# Designing an antibody Fv against MazF

The target is the MazE/toxin transcriptional modulator MazF from the Patescibacteria group (unprefixed residues): MFYKIILIDFAFAESNNSKLRPALTLTKPSKQFGDLIVAAITSNILRKPQPGDVRIEKDDQDFVKTGLKTSSIIRLNKLVTIHVSRVKNELGVLPQKYHMNIHKGIKAVLSLS

The starting Fv, numbered sequentially along its heavy (H:) and light (L:) chains, is: VH: EVQLEQSGAELMKPGASVKISCKATGYSITDGIIEWIKQRPGHSLEWIGEIQPLLGRTYYNEKVKGKVTFTADASSNTAYMQLSSLTSEDSAVYYCARNLFGFGYWGQGTTLTVSS VL: DIELTQSPATLSVTPGDSVSLSCRASQSIGEELHWYQQKSHESPRLLIKYADVLESGIPSRFSGSGSGTDFTLSINSVETEDFGVYFCQQSLSYPLTFGGGTKLDIK

Structure prediction before any mutation:
Amino acid sequence: MFYKIILIDFAFAESNNSKLRPALTLTKPSKQFGDLIVAAITSNILRKPQPGDVRIEKDDQDFVKTGLKTSSIIRLNKLVTIHVSRVKNELGVLPQKYHMNIHKGIKAVLSLS
Amino acid sequence: EVQLEQSGAELMKPGASVKISCKATGYSITDGIIEWIKQRPGHSLEWIGEIQPLLGRTYYNEKVKGKVTFTADASSNTAYMQLSSLTSEDSAVYYCARNLFGFGYWGQGTTLTVSS
Amino acid sequence: DIELTQSPATLSVTPGDSVSLSCRASQSIGEELHWYQQKSHESPRLLIKYADVLESGIPSRFSGSGSGTDFTLSINSVETEDFGVYFCQQSLSYPLTFGGGTKLDIK
């Protein structure tokens, strides 16, 4: 499993493309093309919950490992493939306690059993 | 085109302090993490720590806590490592490296010699 | 701290031989294992990232494999320019750590 929290130079839908965005890596860069799959992260925790949302709380004991500033949502219905050159920084890692939630969210979004 | 250029060799006396620079060209040092690595003659590579210039975050190997300070200056695109209270155990080659999915770019190394 | 143990410490080969270098982690690190080459009087050079991803510009005779605790760097048909010391490094947790190195010698 490859769950790093990164800053990317990429505009998700509805995003202002002048800003770096946090994202969760779901794959390592591919051997052949240097691309990886990432999920968007938002600090807008007031959004209506969507299937595949995984919430990270700043009060969590391991929150400091993420490198995020505040409580955030990993949006597993907002996946993109990016080239590794779009990765501008590595903020941290997703704590182990959330890994099962990622697996469940991916299964739900992709309609897997 | 990405390069890290380190300051030159240093000959220092015990008890002194030294500041080693690592100047980046071909990219902004706020893109990625700068790692600092020590290598004594005949020894393996030893991770000293890192600085994340974008966020100003630092992590130090516990073994060097209190001896080493990292800083970075985005306007000069340069990272720095300061070593204090030098001893002969600090004699080594020191590398900076850019970490973005691995240490892909390394400085040429800075030799520090601490002699009485 | 995650300890990386490389074996053998020295490996003597003739150019044209194929070799495998071992790196073992003291606990599972997934695929968070990277390989570097250091020639005499030079900076280390990244060869393999994340266990098996070849770095751009590295000859295809280099390859990596493994996950968890056991990792291998393979060199198919060693060339004279490949002699030097090889280090593995883990990136799973702080402190980041290197193995002790494997020296690849001629003969």

All structures and binding effects here are computed, and only experiments could confirm them.

## Candidate 1

Does binding get better or worse with H:Ile33 to Arg?

Better, the prediction says. In CDR-H1, isoleucine only grazes Asn89 and Glu90. Arginine packs against Glu90, forms a salt bridge with it and hydrogen-bonds to its backbone. This charge pairing seems to outweigh H:Gln52's lost hydrogen bonds to Asn89 and Glu90. The candidate becomes the parent, the best design so far.

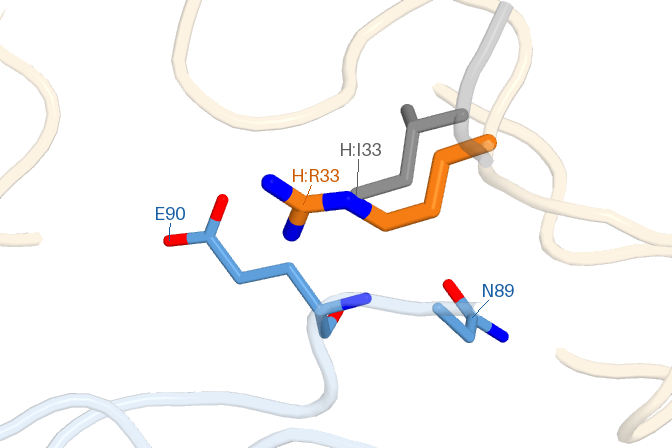
H:Ile33 to Arg beside Asn89 and Glu90, with the old side chain gray, the new one orange and target residues blue. Only one of the repeated predictions is pictured each time, with dashes for its possible hydrogen bonds; the text follows the consensus of the predictions, so the two can differ.

## Candidate 2

Do H:Arg57 to Ser and L:Tyr50 to His affect binding at all?

Yes, they weaken predicted binding greatly, and the parent stays. In CDR-H2, H:Arg57 hydrogen-bonds to Gly67's backbone. In CDR-L2, L:Tyr50 packs against Phe2, Lys4 and Lys28. Smaller side chains may fall short of these partners, but the candidate cannot be placed reliably.

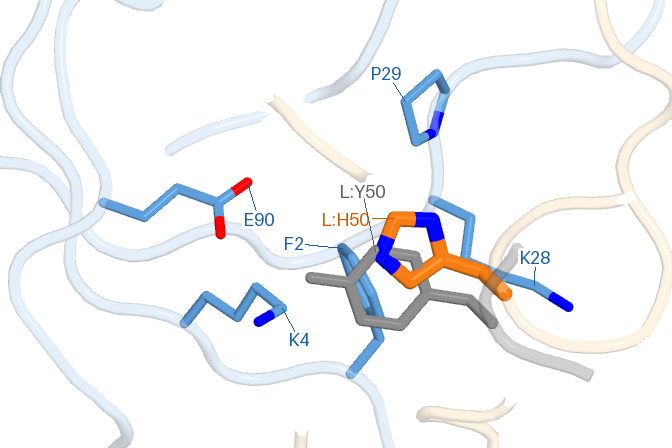
L:Tyr50 to His near Phe2, Lys4 and Lys28.

## Candidate 3

Which binds more strongly, the parent or the candidate with H:Phe101 to Arg?

The parent, by a wide predicted margin. This CDR-H3 phenylalanine lies against Ile6, Pro29, Leu36, Val84 and Val87. Arginine's position is uncertain, but burying a charge in such a hydrophobic patch is probably costly.

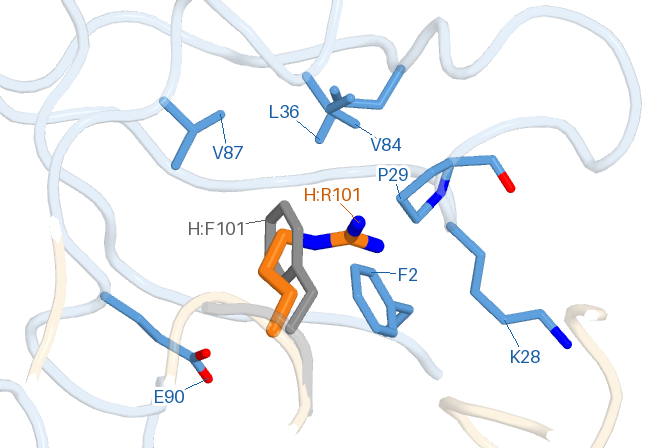
H:Phe101 to Arg, overlaid on the parent's pose near Pro29, Val84 and Val87.

## Candidate 4

Does H:Leu100 to Asp improve binding?

No, predicted binding is far worse. The leucine, also in CDR-H3, packs against Val87 and Asn89. No dependable pose emerges for aspartate, which plausibly gives up nonpolar contact and brings a negative charge near Glu90.

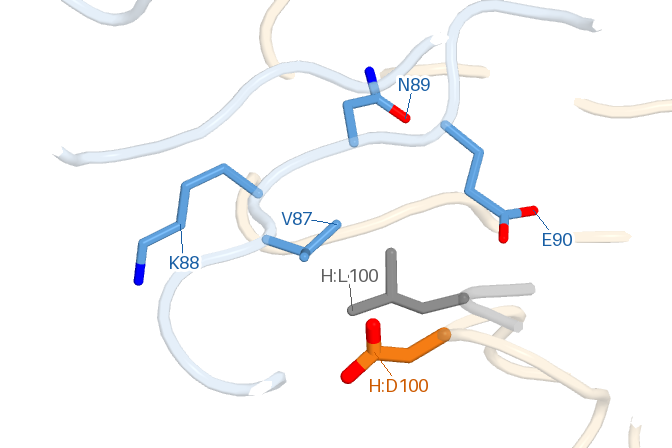
H:Leu100 to Asp near Val87, Asn89 and Glu90.

## Candidate 5

Is binding better or worse with L:Glu31 to Trp and L:Asp52 to Trp?

Much worse, most likely. These acids, in CDR-L1 and CDR-L2, both form salt bridges with Lys28. Bulky, neutral tryptophan can replace neither bridge, which may explain the result, although the pose is unresolved.

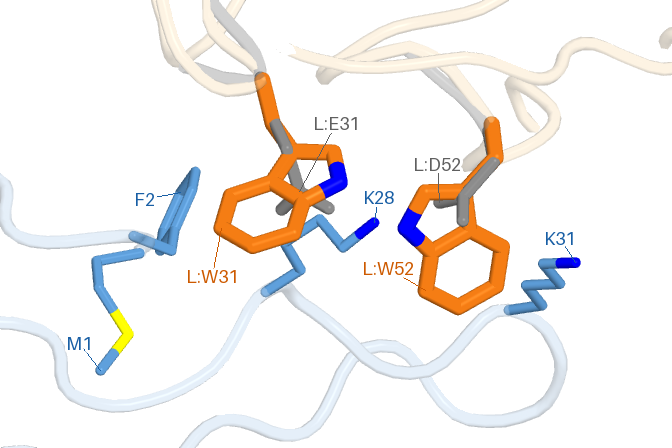
L:Glu31 to Trp and L:Asp52 to Trp, overlaid on the parent's pose near Lys28 and Lys31.

## Candidate 6

Do H:Leu55 to Val and L:Leu92 to Phe do anything to binding?

Yes, they are predicted to weaken it. H:Leu55 in CDR-H2 rests on Leu91, while L:Leu92 in CDR-L3 has no consistent target contact. Valine may be too short, but without a trustworthy pose or separate tests, either substitution could be responsible.

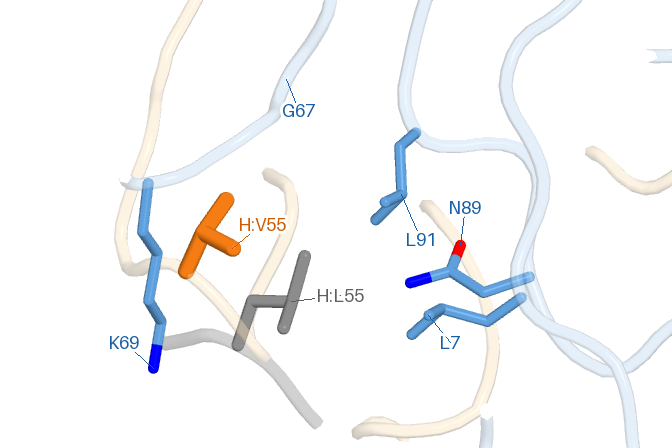
H:Leu55 to Val near Leu7 and Leu91.

## Candidate 7

How does H:Arg33 to Gly with L:Tyr50 to Arg rank against the parent?

The parent is expected to bind far more strongly. The candidate's pose is unclear, but glycine cannot bridge to Glu90, and arginine puts positive charge where tyrosine lies against Lys4 and Lys28. Both could hurt.

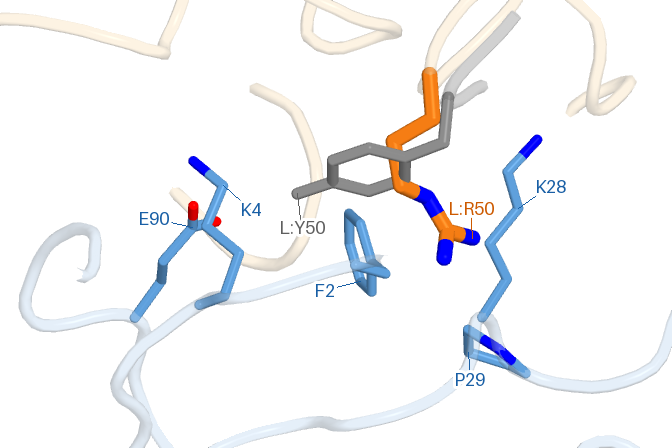
L:Tyr50 to Arg near Phe2, Lys4 and Lys28.

## Candidate 8

Do H:Arg33 to Ala and H:Arg57 to Thr improve binding?

No, they make predicted binding worse. The arginines reach Glu90 and the Gly67 backbone, respectively. Their short, neutral replacements probably cannot, though the model leaves their placement and individual effects unsettled.

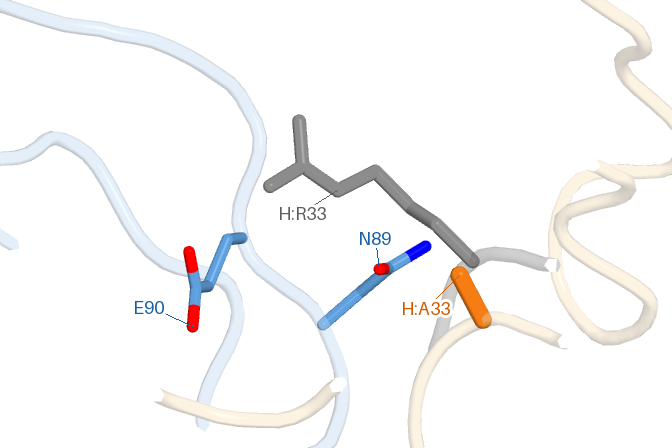
H:Arg33 to Ala beside Asn89 and Glu90.

## Candidate 9

Does binding get better or worse with L:Tyr50 to Asp and L:Ser91 to Ile?

Far worse in the prediction, with no reliable pose. Aspartate might suit the nearby lysines, but it lacks the ring that packs against them and Phe2. Isoleucine also adds bulk in CDR-L3, where serine just brushes Lys4. Losing the tyrosine may matter, though it is never replaced alone.

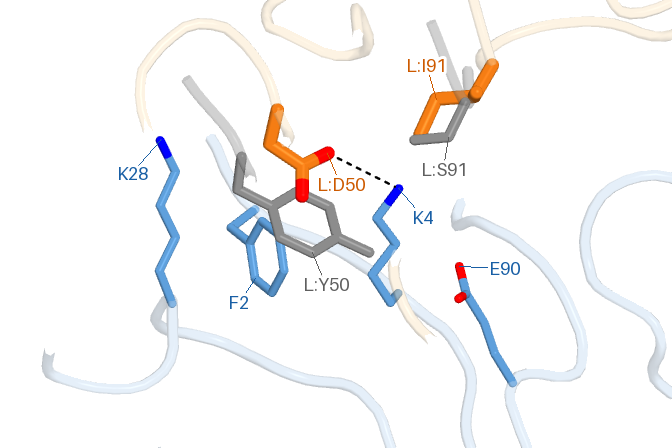
L:Tyr50 to Asp and L:Ser91 to Ile near Phe2, Lys4 and Lys28.

## Candidate 10

Does L:Glu32 to Tyr change binding at all?

Not really, it is predicted to be neutral. This CDR-L1 position trades a salt bridge with Lys4 for packing against Phe2, Lys4 and Val93, plus a hydrogen bond to Tyr3's backbone. Elsewhere, H:Asp31 gains a salt bridge with Lys88, H:Phe101 exchanges Leu36 for Glu90, and H:Arg57 stops packing against Gly67. Gains and losses apparently cancel, and the parent stays.

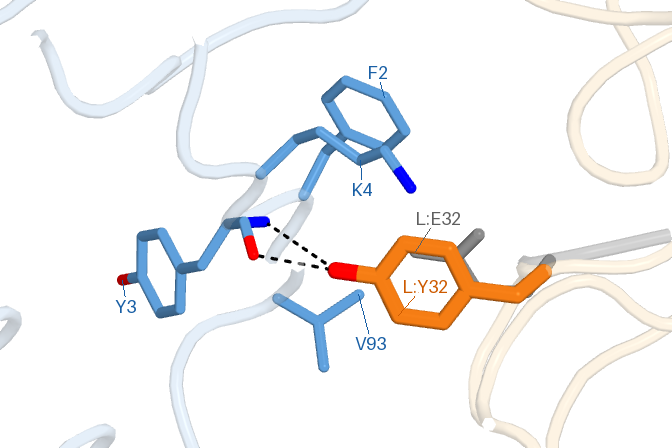
L:Glu32 to Tyr among Phe2, Tyr3, Lys4 and Val93.

## Candidate 11

Which binds more strongly, the parent or the candidate with L:Glu31 to Asp?

The parent, according to the model. Aspartate keeps the charge but is one methylene shorter. Its placement is doubtful, yet the result suggests that the salt bridge with Lys28 depends on glutamate's reach.

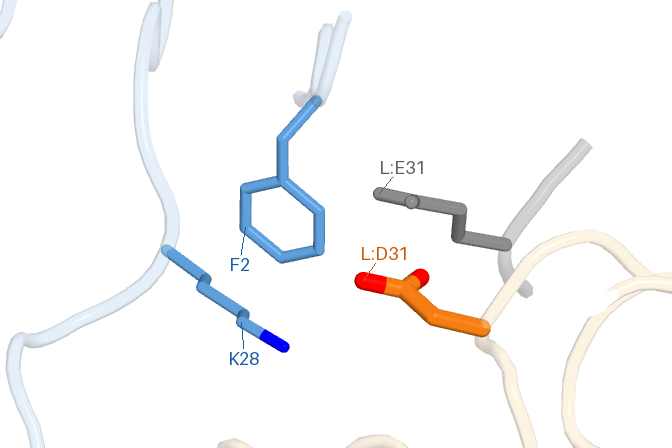
L:Glu31 to Asp near Phe2 and Lys28.

## Candidate 12

Do L:Asp52 to Trp and L:Leu92 to Lys improve binding?

No, computed binding falls sharply, and the pose is uncertain. L:Leu92 has no regular partner, so losing the salt bridge from L:Asp52 to Lys28 seems the likelier cause. An extra positive charge facing a lysine-rich surface could also contribute.

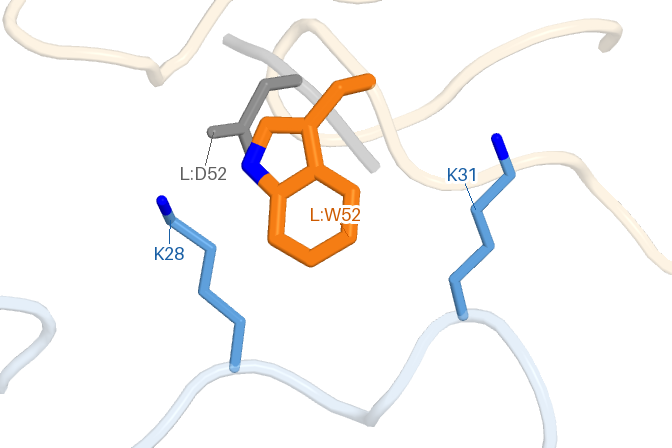
L:Asp52 to Trp near Lys28 and Lys31.

## Candidate 13

Is binding better or worse with H:Leu54 to Phe and H:Phe101 to Leu?

Better, most likely. In CDR-H2, H:Leu54 only skims Leu7 and Asn89, whereas phenylalanine packs against Leu7 and Leu91. H:Leu101 keeps only Val87 from its hydrophobic patch, and H:Arg57 loses its packing against Gly67. The new ring may more than compensate, but neither substitution is tested alone. Both pass into the new parent.

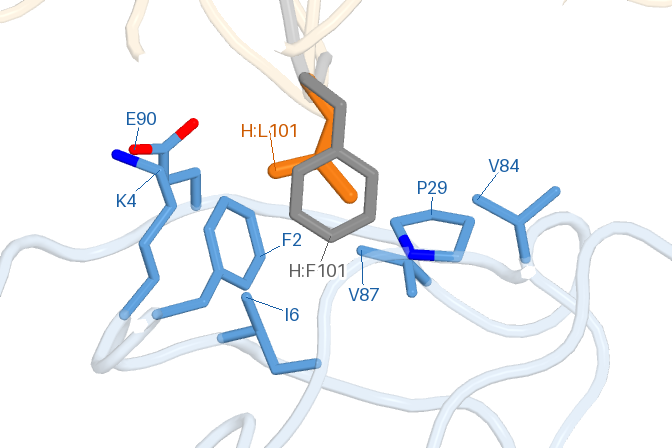
H:Phe101 to Leu near Ile6, Pro29, Val84 and Val87.

## Candidate 14

Does H:Leu101 to Met do anything to binding?

Not really, the prediction is about level. Flexible methionine keeps Val87 and adds Phe2 and Pro29, while L:Tyr50 also gains Pro29. The extra contacts bring no clear benefit, suggesting that this site tolerates several hydrophobic shapes. Leucine stays.

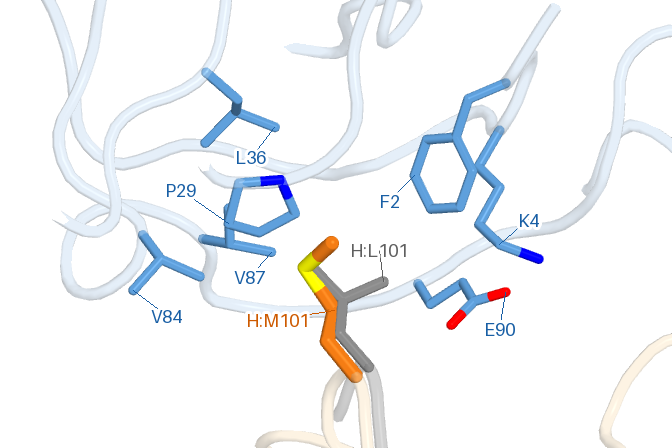
H:Leu101 to Met near Phe2, Pro29 and Val87.

## Candidate 15

How does H:Asp31 to Ser rank against the parent?

The candidate is predicted to bind far more strongly and becomes the parent. In CDR-H1, aspartate packs against Lys88, whereas serine hydrogen-bonds to its backbone. H:Arg33 meanwhile loses its hydrogen bond to Glu90's backbone. A small, neutral hydroxyl may fit this strand more easily, though the contacts alone do not explain so large a gain.

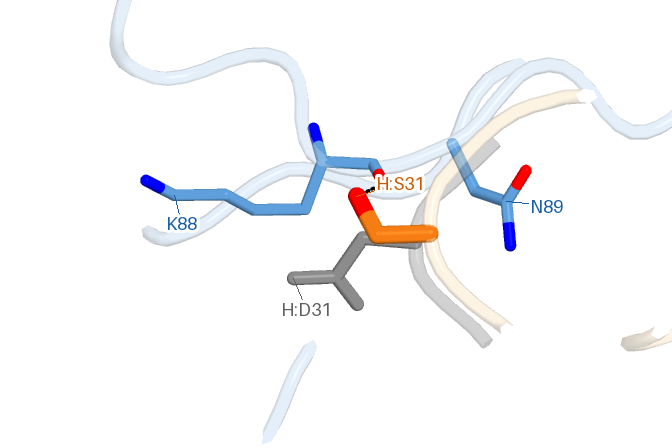
H:Asp31 to Ser beside Lys88 and Asn89.

## Candidate 16

Do H:Ser31 to Asn and H:Phe54 to Leu improve binding?

No, they make predicted binding worse. Asparagine loses the hydrogen bond to Lys88's backbone and only grazes Lys88 and Asn89. Leucine makes just glancing contact with Leu7, Asn89 and Leu91. H:Gln52 regains a hydrogen bond to Glu90's backbone, apparently too little to offset these losses. The parent stays.

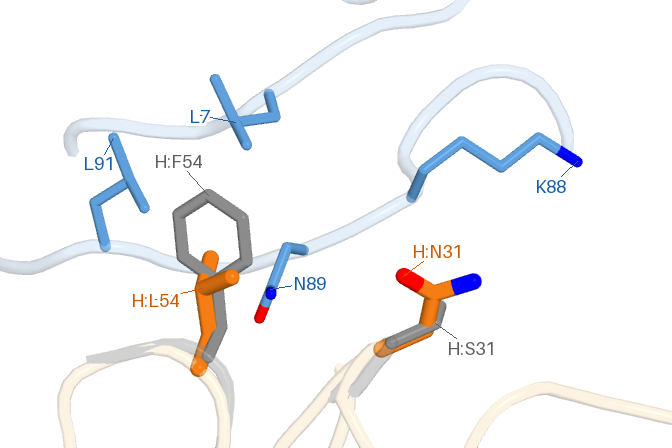
H:Ser31 to Asn and H:Phe54 to Leu near Leu7, Lys88, Asn89 and Leu91.

## The resulting design

Candidate 15 is the best overall, with a confidently modelled interface and far stronger predicted binding than the start. It carries H:Asp31 to Ser, H:Ile33 to Arg, H:Leu54 to Phe and H:Phe101 to Leu.

Its sequences are: VH: EVQLEQSGAELMKPGASVKISCKATGYSITSGRIEWIKQRPGHSLEWIGEIQPFLGRTYYNEKVKGKVTFTADASSNTAYMQLSSLTSEDSAVYYCARNLLGFGYWGQGTTLTVSS VL: DIELTQSPATLSVTPGDSVSLSCRASQSIGEELHWYQQKSHESPRLLIKYADVLESGIPSRFSGSGSGTDFTLSINSVETEDFGVYFCQQSLSYPLTFGGGTKLDIK

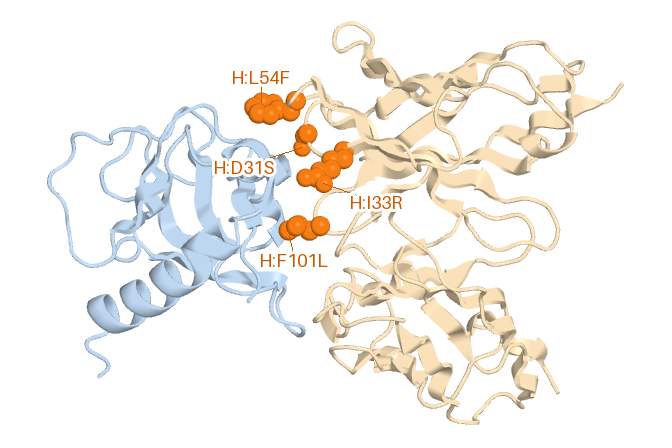
The final complex, with the target pale blue, the binder pale orange and substituted side chains as orange spheres.

## What MazF wants from a binder

Along the Lys88 to Leu91 strand, the predictions favor a small hydrogen-bonding serine at H:31 and arginine at H:33, although in the final model that arginine only packs against Glu90. They also favor hydrophobic cover, with H:Phe54 and H:Leu55 on the Leu7 and Leu91 patch, and H:Leu100 and H:Leu101 against Val87. Methionine serves about equally at H:101. H:Arg57, which ends up hydrogen-bonded to Val64's backbone, seems worth keeping, though it is only changed in pairs.

Around Lys28, the predictions favor the acids L:Glu31 and L:Asp52, with L:Tyr50 packing against Phe2 and Lys4. Lys4 accepts either glutamate or tyrosine at L:32.

They disfavor charges at H:100 and H:101, shortening L:Glu31, and the tested combinations that remove L:Tyr50, L:Asp52 or H:Arg33.